Interviewer: What surface does this minibinder cover?

Designer: A largely helical face of a PTS EIIA type-2 domain-containing protein from candidate-phyla bacteria, with adjoining strand and loop residues. All structures and outcomes here are computed, not measured.

Interviewer: The target sequence is: MLMYIKDFLSKKAIEPKLKARTKEEVLEELTSLLEKTGKLRDKKEFLKVIEEREELGSTGIGYNVAIPHARSSGIKSLVGAIGISKKGIDFDALDKEPVHLFFILGAPKDAAGNYLKALATVSRFLRHRKYHQSLLEAETLENILEIVQKEAI

The starting binder is: HLSPEEAEDQDLLRRLSYFLIGNMMADGVDVSELARIVEENKDDPDFKAILQAVFDRLVEIAMQVKNN

The predicted pose of the binder on its target:
């Protein structure tokens, strides 16, 4: 069965207008989005692990996108969040451009298969430039949710 | 020569494949799980292209380790 963004994204974990202005702040804000899903066992543990992952190399892959991600004992089950920064954030992206679109993923340490599948699913979604542009233009949670649901069609 | 749009798509594919490879290397490589994911999604050309690029790169890495 194909996996789609909607399969691991909760309505509770969508923020059309991130408040963060720095890389550290956005990782904290995105982790707080994940916490709203009820799937965080330990918020501080997950934040620590995702910050450590970013130190290994930025997940700002270019094209104004970052995919912060980690497996952690602080996560109960596979979960994702979407955050949009209209102003952009200096996320140390590989193309040296600000990041506007954030897909954060968390998974338990024993969920390697579904975790890999989720990362590949985000990658497939991001190859569609129309979804990227539509997300950047979205103003509401409902707009973002509609875009994510259309991917499944 | 690739058009600007085709060049952008190829560059994005490359970046996404390295992103996936980095995650697999950090957590250990599970080739059998990759093979299952490829088979489950073989009918989606975009998904297949990304996973094939990941698989090809992992084979290259394995060959380099074997030769060292």
């Amino acid at each position: 069965m194909l996996m789609y963004i909607k399969d691991f994204l909760s309505k509770k974990a969508i923020e059309p207008k991130l408040k963060a202005r720095t890389k550290e702040e956005v990782l904290e804000e995105l982790t707080s989005l994940l916490e709203k899903t009820g799937k965080l066992r330990d918020k501080k543990e997950f934040l620590k692990v995702i910050e450590e992952r970013e130190e290994l190399g930025s997940t700002g892959i270019g094209y104004n996108v970052a995919i912060p991600h980690a497996r952690s004992s602080g996560i109960k089950s596979l979960v994702g969040a979407i955050g949009i920064s209209k102003k952009g954030i200096d996320f140390d992206a590989l193309d040296k451009e600000p990041v506007h679109l954030f897909f954060i993923l968390g998974a338990p340490k024993d969920a390697a298969g579904n975790y890999l599948k989720a990362l590949a699913t985000v990658s497939r979604f991001l190859r569609h430039r129309k979804y990227h542009q539509s997300l950047l233009e979205a103003e509401t949670l409902e707009n973002i949710l509609e875009i994510v649901q259309k991917e499944a069609i | 020569h690739l058009s600007p749009e085709e060049a952008e798509d190829q560059d994005l594919l490359r970046r996404l494949s390295y992103f996936l490879i980095g995650n697999m290397m950090a957590d250990g490589v599970d080739v059998s799980e990759l093979a299952r994911i490829v088979e489950e999604n073989k009918d989606d050309p975009d998904f297949k292209a990304i996973l094939q690029a990941v698989f090809d790169r992992l084979v290259e890495i394995a060959m380099q380790v074997k030769n060292n």

If E39K and L51M, in helices 2 and 3, went into the binder, would the complex be more or less stable?

Designer: The start has no reliable placement, so its contacts are unknown. This candidate is predicted to be more stable and becomes the baseline that further replacements build on. Neither new residue steadily touches the target, so contacts don't explain the gain.

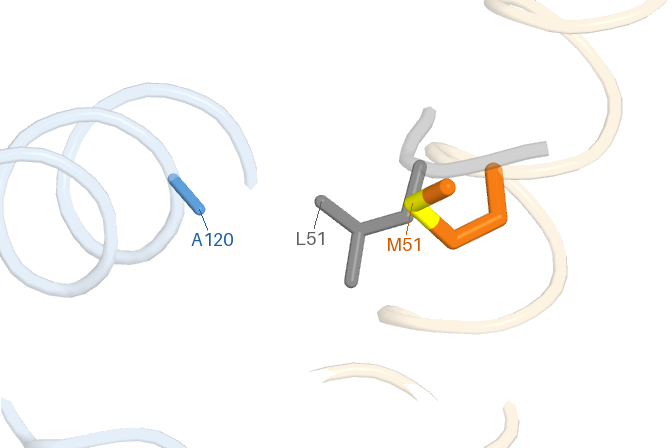
L51M beside target Ala120, with the old side chain gray, the new orange and the target blue. In every panel, a dashed line is a polar contact in that particular model; some don't hold up in repeat predictions, and the text doesn't count them.

Interviewer: Binder Leu20 rests on target Leu119 and Ala120, and Glu33 on target Gly113. Is binding diminished with L20K and E33A?

Designer: Yes, greatly, in the prediction. The candidate has no dependable pose, perhaps because lysine brings charge onto a nonpolar patch.

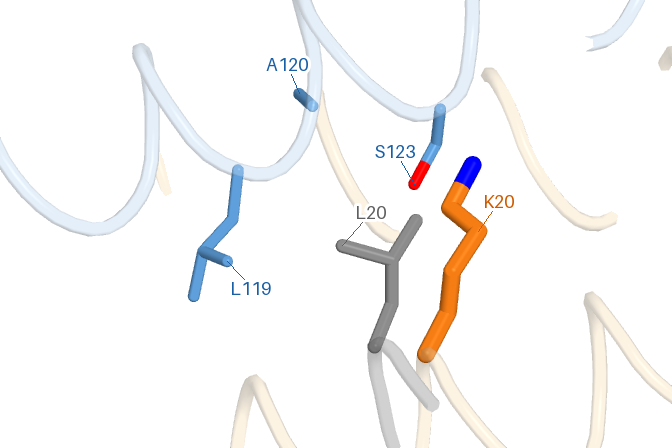
L20K with target Leu119, Ala120 and Ser123.

Interviewer: What do R36L, D46A and I50V do to binding?

Designer: Binder Arg36 has no steady partner, Asp46 forms a salt bridge with target Arg127, and Ile50 meets target Ser123 and Arg124. The replacements weaken predicted binding and leave the placement uncertain. Lost charge pairing or thinner packing could contribute.

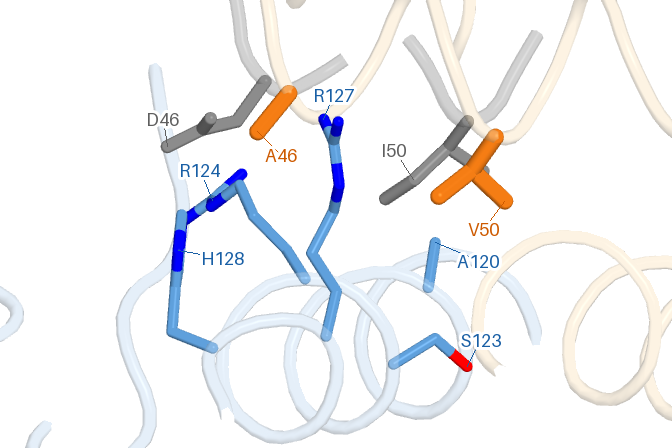
D46A and I50V with target Ser123, Arg124 and Arg127.

Interviewer: With L16M, F19W and I37Y, is binding tightened or loosened?

Designer: Binder Leu16 sits among target Ile61, Ser123, Leu126 and Arg127; Phe19 meets target Ile61, Ile67, His69 and Leu119; Ile37 touches target Leu116 and Lys117. Modelled binding is much loosened, with no clear pose. The larger rings may not fit.

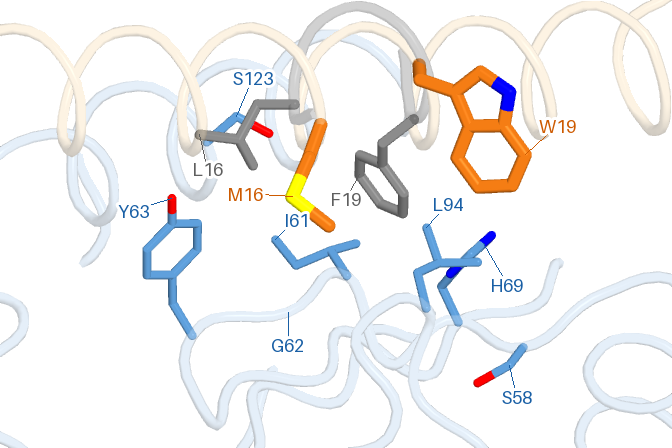
L16M and F19W with target Ile61, His69 and Ser123.

Interviewer: Where does a candidate with D11E, L13V and L16F stand against the baseline?

Designer: Binder Asp11 hydrogen-bonds to target Tyr63, while Leu13 and Leu16 both lean on target Arg127. The candidate is predicted to fall behind, and its placement is unclear. Even conservative replacements alter reach and shape, which may matter here.

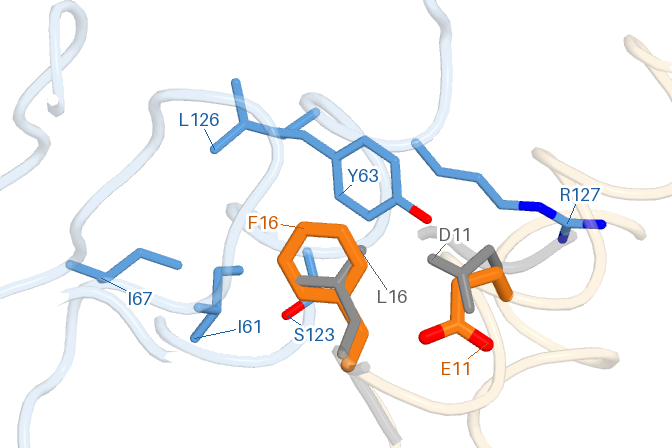
L16F and D11E with target Ile61, Tyr63 and Leu126.

Interviewer: With E8D, R15K and F19Y, would the complex be more or less stable?

Designer: Binder Glu8 pairs with target Arg129, Arg15 hydrogen-bonds to the target's Ile61 backbone, and Phe19 occupies its mostly nonpolar site. The prediction is far less stable, without a trustworthy pose. Lysine may miss arginine's bond, or the added hydroxyl may suit that site poorly.

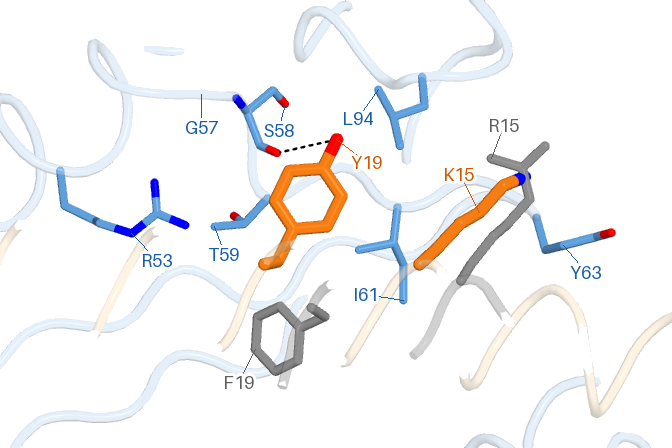
F19Y and R15K with target Thr59, Ile61 and Tyr63.

Interviewer: Binder Ser17, Asp56 and Lys66 have no steady target partners. Is binding diminished with S17T, D56E and K66P?

Designer: No, predicted binding is greatly enhanced, and all three enter the baseline. Only Pro66 reaches the target, grazing Gly113 and Lys117. The pose shifts: binder Leu20 and Phe55 gain target Ser123, and Asp27 gains target Leu116, while Leu20 leaves target Leu119 and Ile37 leaves target Leu116 and Lys117. Proline may stiffen the tail, though its effect isn't isolated.

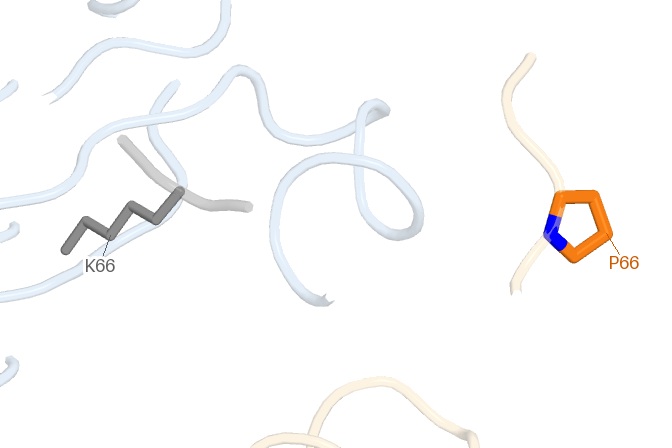
K66P, with the old binder laid onto the new pose.

Interviewer: What do R15Y and M63Q do to binding?

Designer: Besides its backbone bond, binder Arg15 lies against target Tyr63, and Met63 meets target Lys117 and Thr121. Computed binding weakens sharply, leaving no settled pose. Losing arginine's bond or methionine's nonpolar packing could be responsible.

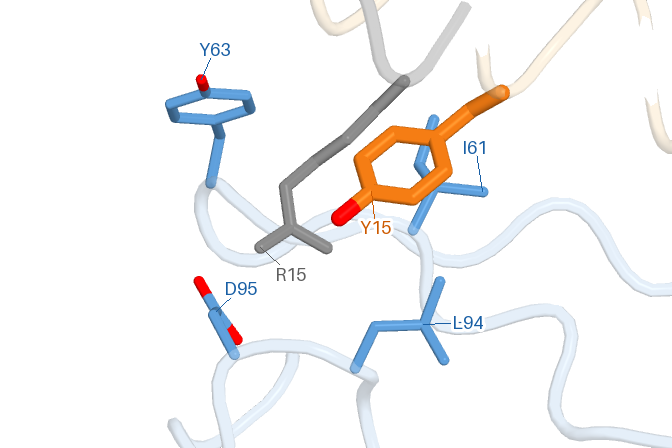
R15Y with target Ile61 and Tyr63.

Interviewer: Binder Glu8 touches target Tyr63 and Arg129, and Ala62 just brushes target Leu116, Lys117 and Ala120. Do E8H and A62R tighten or loosen binding?

Designer: They loosen it greatly, by the look of the prediction. The placement is unreliable, but arginine might crowd alanine's space and repel target Lys117.

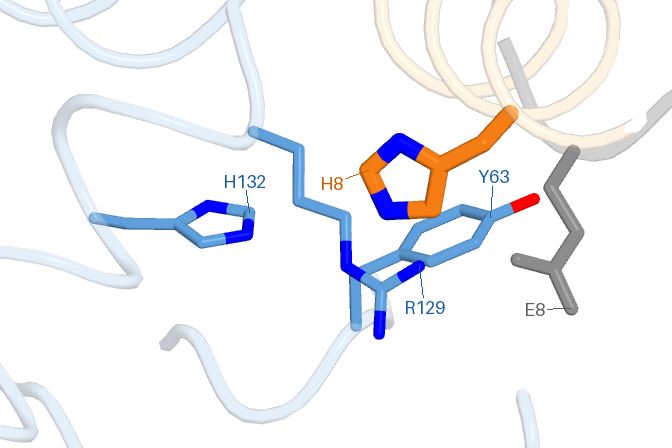
E8H with target Tyr63, Arg129 and His132.

Interviewer: Where do E8L, L12V and F55I leave the binder?

Designer: Binder Leu12, like Glu8, meets target Tyr63 and Arg129, and Phe55 lies across target Ser123, Arg124 and Arg127. This candidate is predicted far behind the baseline, with no convincing pose. Smaller side chains at 12 and 55 may leave gaps.

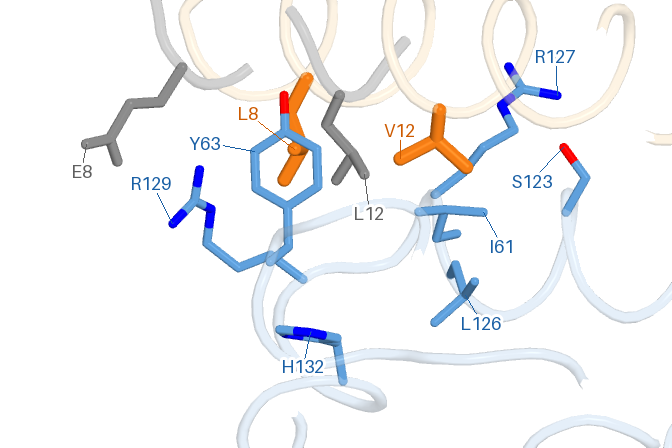
L12V and E8L with target Tyr63, Arg127 and Arg129.

Interviewer: Near those Leu12 and Phe55 contacts, binder Gln52 hydrogen-bonds to target Arg127. Would L12I, Q52E and F55L make the complex more or less stable?

Designer: Far less stable, as modelled. Binder Ile12 keeps leucine's partners and adds target Arg127 and His132, but Glu52 and Leu55 make no steady contact. That suggests helix 3 loses part of its grip.

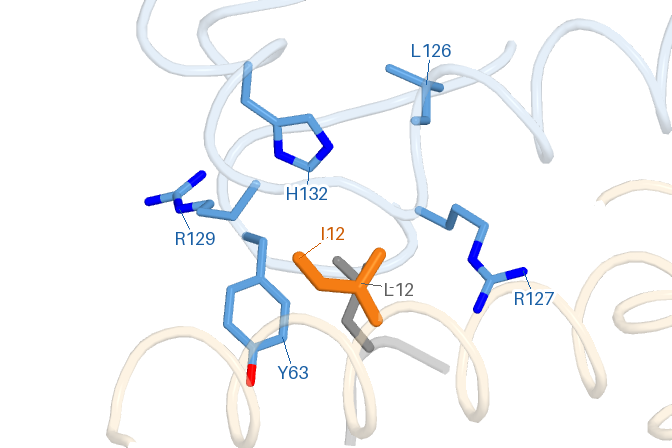
L12I with target Tyr63, Arg127, Arg129 and His132.

Interviewer: Is binding diminished with R15Y, N23S and V65N?

Designer: Binder Arg15 bonds to target Ile61, Asn23 meets target His69 and Leu119, and Val65 holds target Gly113 and Lys117. Yes, predicted binding is much diminished. In a shifted pose, binder Ser23 bonds to target Arg53 and His69, but Tyr15 keeps only target Tyr63 and Asn65 disengages. The losses apparently outweigh the new contacts.

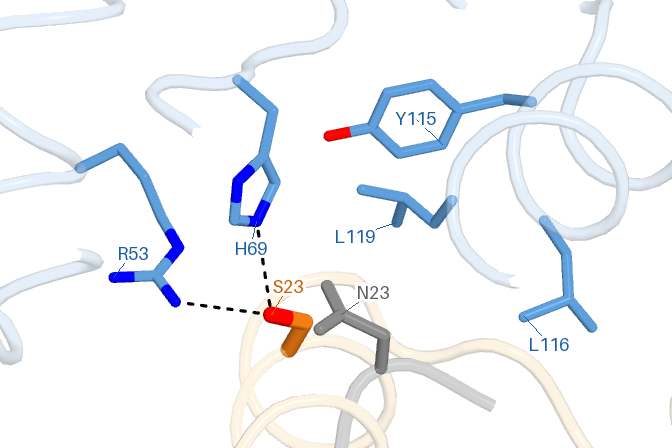
N23S with target Arg53, His69 and Leu119.

Interviewer: What do L12H, R15N and L20T do?

Designer: Binder Leu12 and Arg15 both touch target Tyr63, and Leu20 covers target Ala120 and Ser123. Expected binding weakens severely, and no pose is well supported. Making both leucines polar probably erodes helix 1's hydrophobic face.

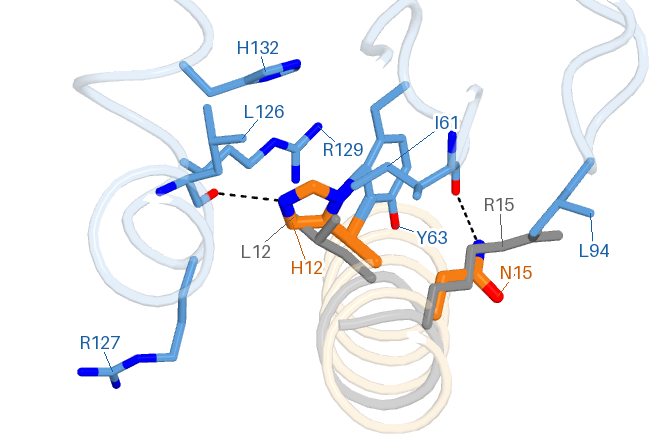
L12H and R15N with target Ile61, Tyr63 and Arg129.

Interviewer: Binder Arg15 and Gln52 hydrogen-bond to target Ile61 and Arg127, respectively. With R15Y and Q52E, is binding tightened or loosened?

Designer: Greatly loosened, in the prediction, with the placement in doubt. Glutamate might seem a natural partner for arginine, but any attraction seems insufficient to rescue this pair.

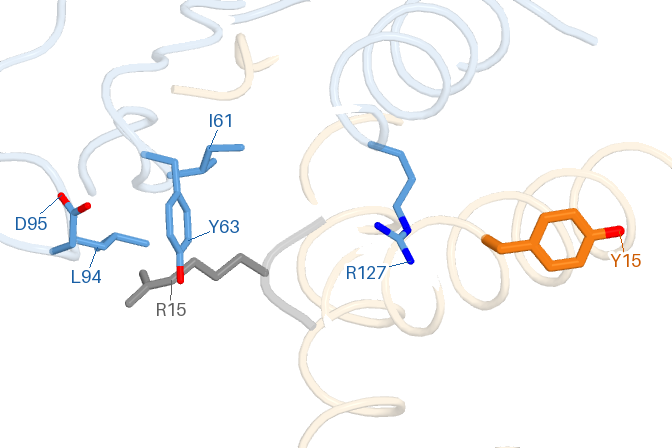
R15Y laid onto the earlier design's pose, with target Ile61, Tyr63 and Arg127.

Interviewer: Where does the E8L, Q52N and N67F candidate stand?

Designer: Binder Glu8 pairs with target Arg129, while Gln52 and Asn67 bond to target Arg127 and Lys117. It is computed to be far behind the baseline, without a reliable pose. Asparagine may be too short at 52, and phenylalanine's ring cannot replace an amide's hydrogen bonding.

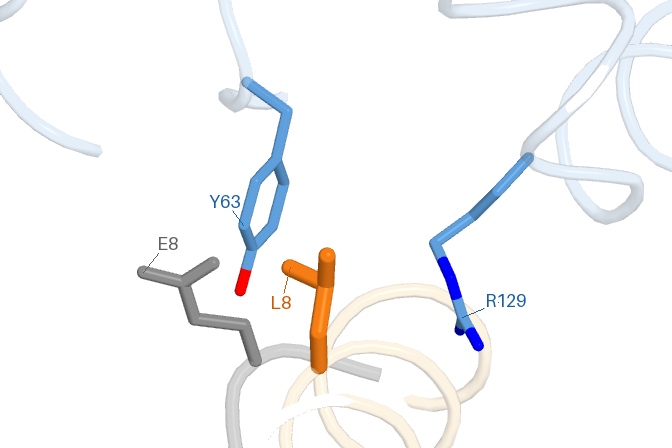
E8L with target Tyr63 and Arg129.

Interviewer: If E8A, A26D and D27E went in, would the complex be more or less stable?

Designer: Binder Glu8 has that salt bridge, Ala26 has no steady partner, and Asp27 pairs with target Arg71 and touches Leu116. The prediction is more stable, making this the baseline. Binder Ala8 keeps target Tyr63 without the bridge, and Asp26 stays unengaged. Glu27 retains both partners and adds target Tyr115, so its extra reach may help, though the replacements aren't separated.

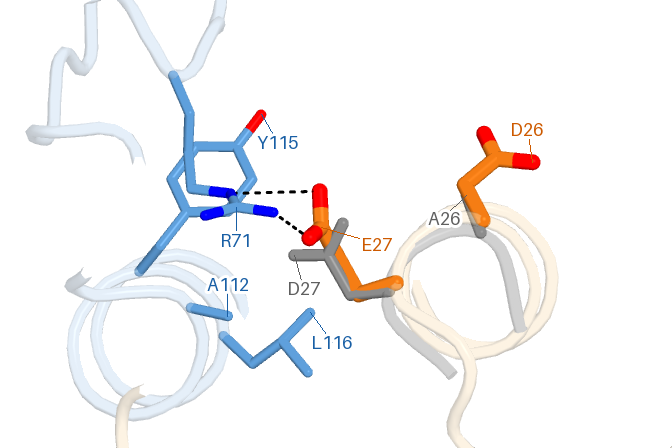
D27E and A26D with target Arg71, Tyr115 and Leu116.

Interviewer: Is binding diminished with L16F, F19Y and N67A?

Designer: Binder Leu16 and Phe19 cover the patch around target Ile61 and Ile67, and Asn67 now bonds to the backbone of target Gly113 and Asn114. Yes, heavily, as predicted. Binder Phe16 keeps leucine's contacts, but Tyr19 leaves target Ile67, His69 and Leu119 and bonds to the Ser58 backbone, while binder Ala67 lets go. The hydroxyl may draw the ring out of its site.

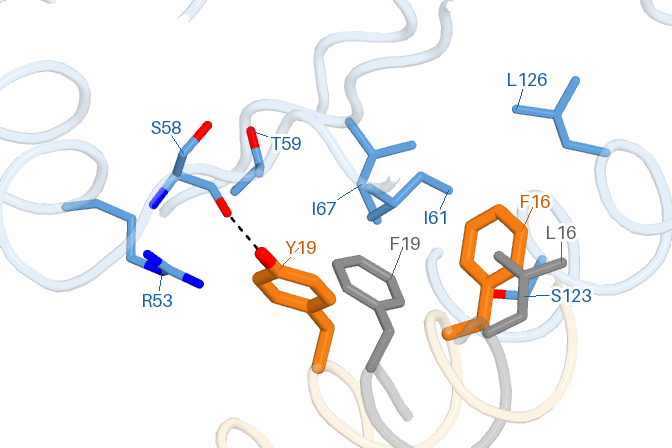
L16F and F19Y with target Ser58, Thr59, Ile61 and Ile67.

Interviewer: Binder Ala8 touches target Tyr63, Asp9 pairs with target Arg129, and Leu12 meets both plus target Arg127. What do A8L, D9P and L12R do?

Designer: They weaken modelled binding greatly. Binder Leu8 moves to target Arg127, Pro9 loses the bridge, and Arg12 keeps only target Tyr63. Proline may distort the helix, and the target's arginines may repel the new one.

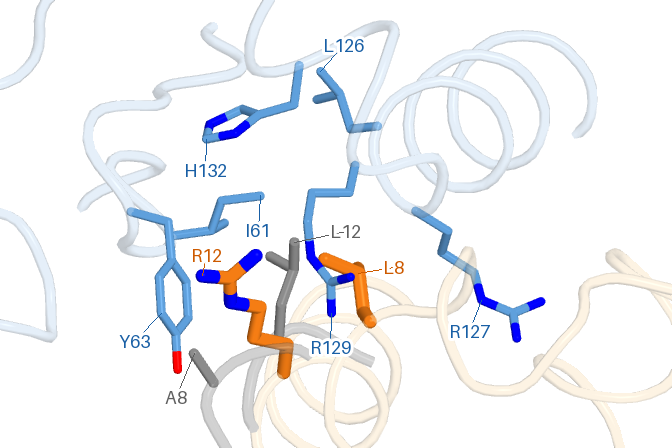
L12R and A8L with target Tyr63, Arg127 and Arg129.

Interviewer: Which design is best overall?

Designer: The one carrying E8A, S17T, A26D, D27E, E39K, L51M, D56E and K66P. It has a confidently modelled interface and is predicted to bind far better than the start.

Its sequence is: HLSPEEAADQDLLRRLTYFLIGNMMDEGVDVSELARIVKENKDDPDFKAIMQAVFERLVEIAMQVPNN

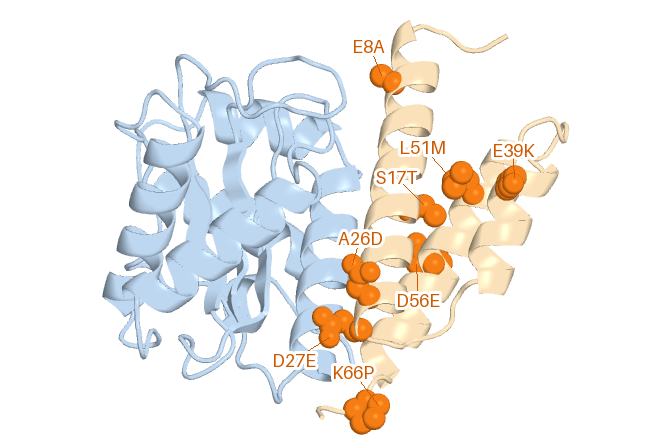
The final complex, with the target pale blue, the binder pale orange and side chains that differ from the start as orange spheres.

Interviewer: What does this target want from a binder?

Designer: The predictions favor a hydrophobic stripe on helix 1, with Leu12, Leu16, Phe19 and Leu20 covering target Tyr63, Ile61, Ile67 and Leu119. Polar binder residues border it: Asp9 and Glu27 pair with target Arg129 and Arg71, while Asp11, Arg15 and Asn23 hydrogen-bond to target Tyr63, the Ile61 backbone and His69. Position 8 can be small and uncharged.

They also favor aromatic Phe55 and nonpolar Met63 on helix 3, and a Val65, Pro66, Asn67 tail that hydrogen-bonds around target Gly113 and Lys117. They disfavor polar or charged residues in the stripe, larger rings at 19, aliphatic replacements at 55 and giving up Arg15. Because the replacements come in groups, each single-position preference remains an inference.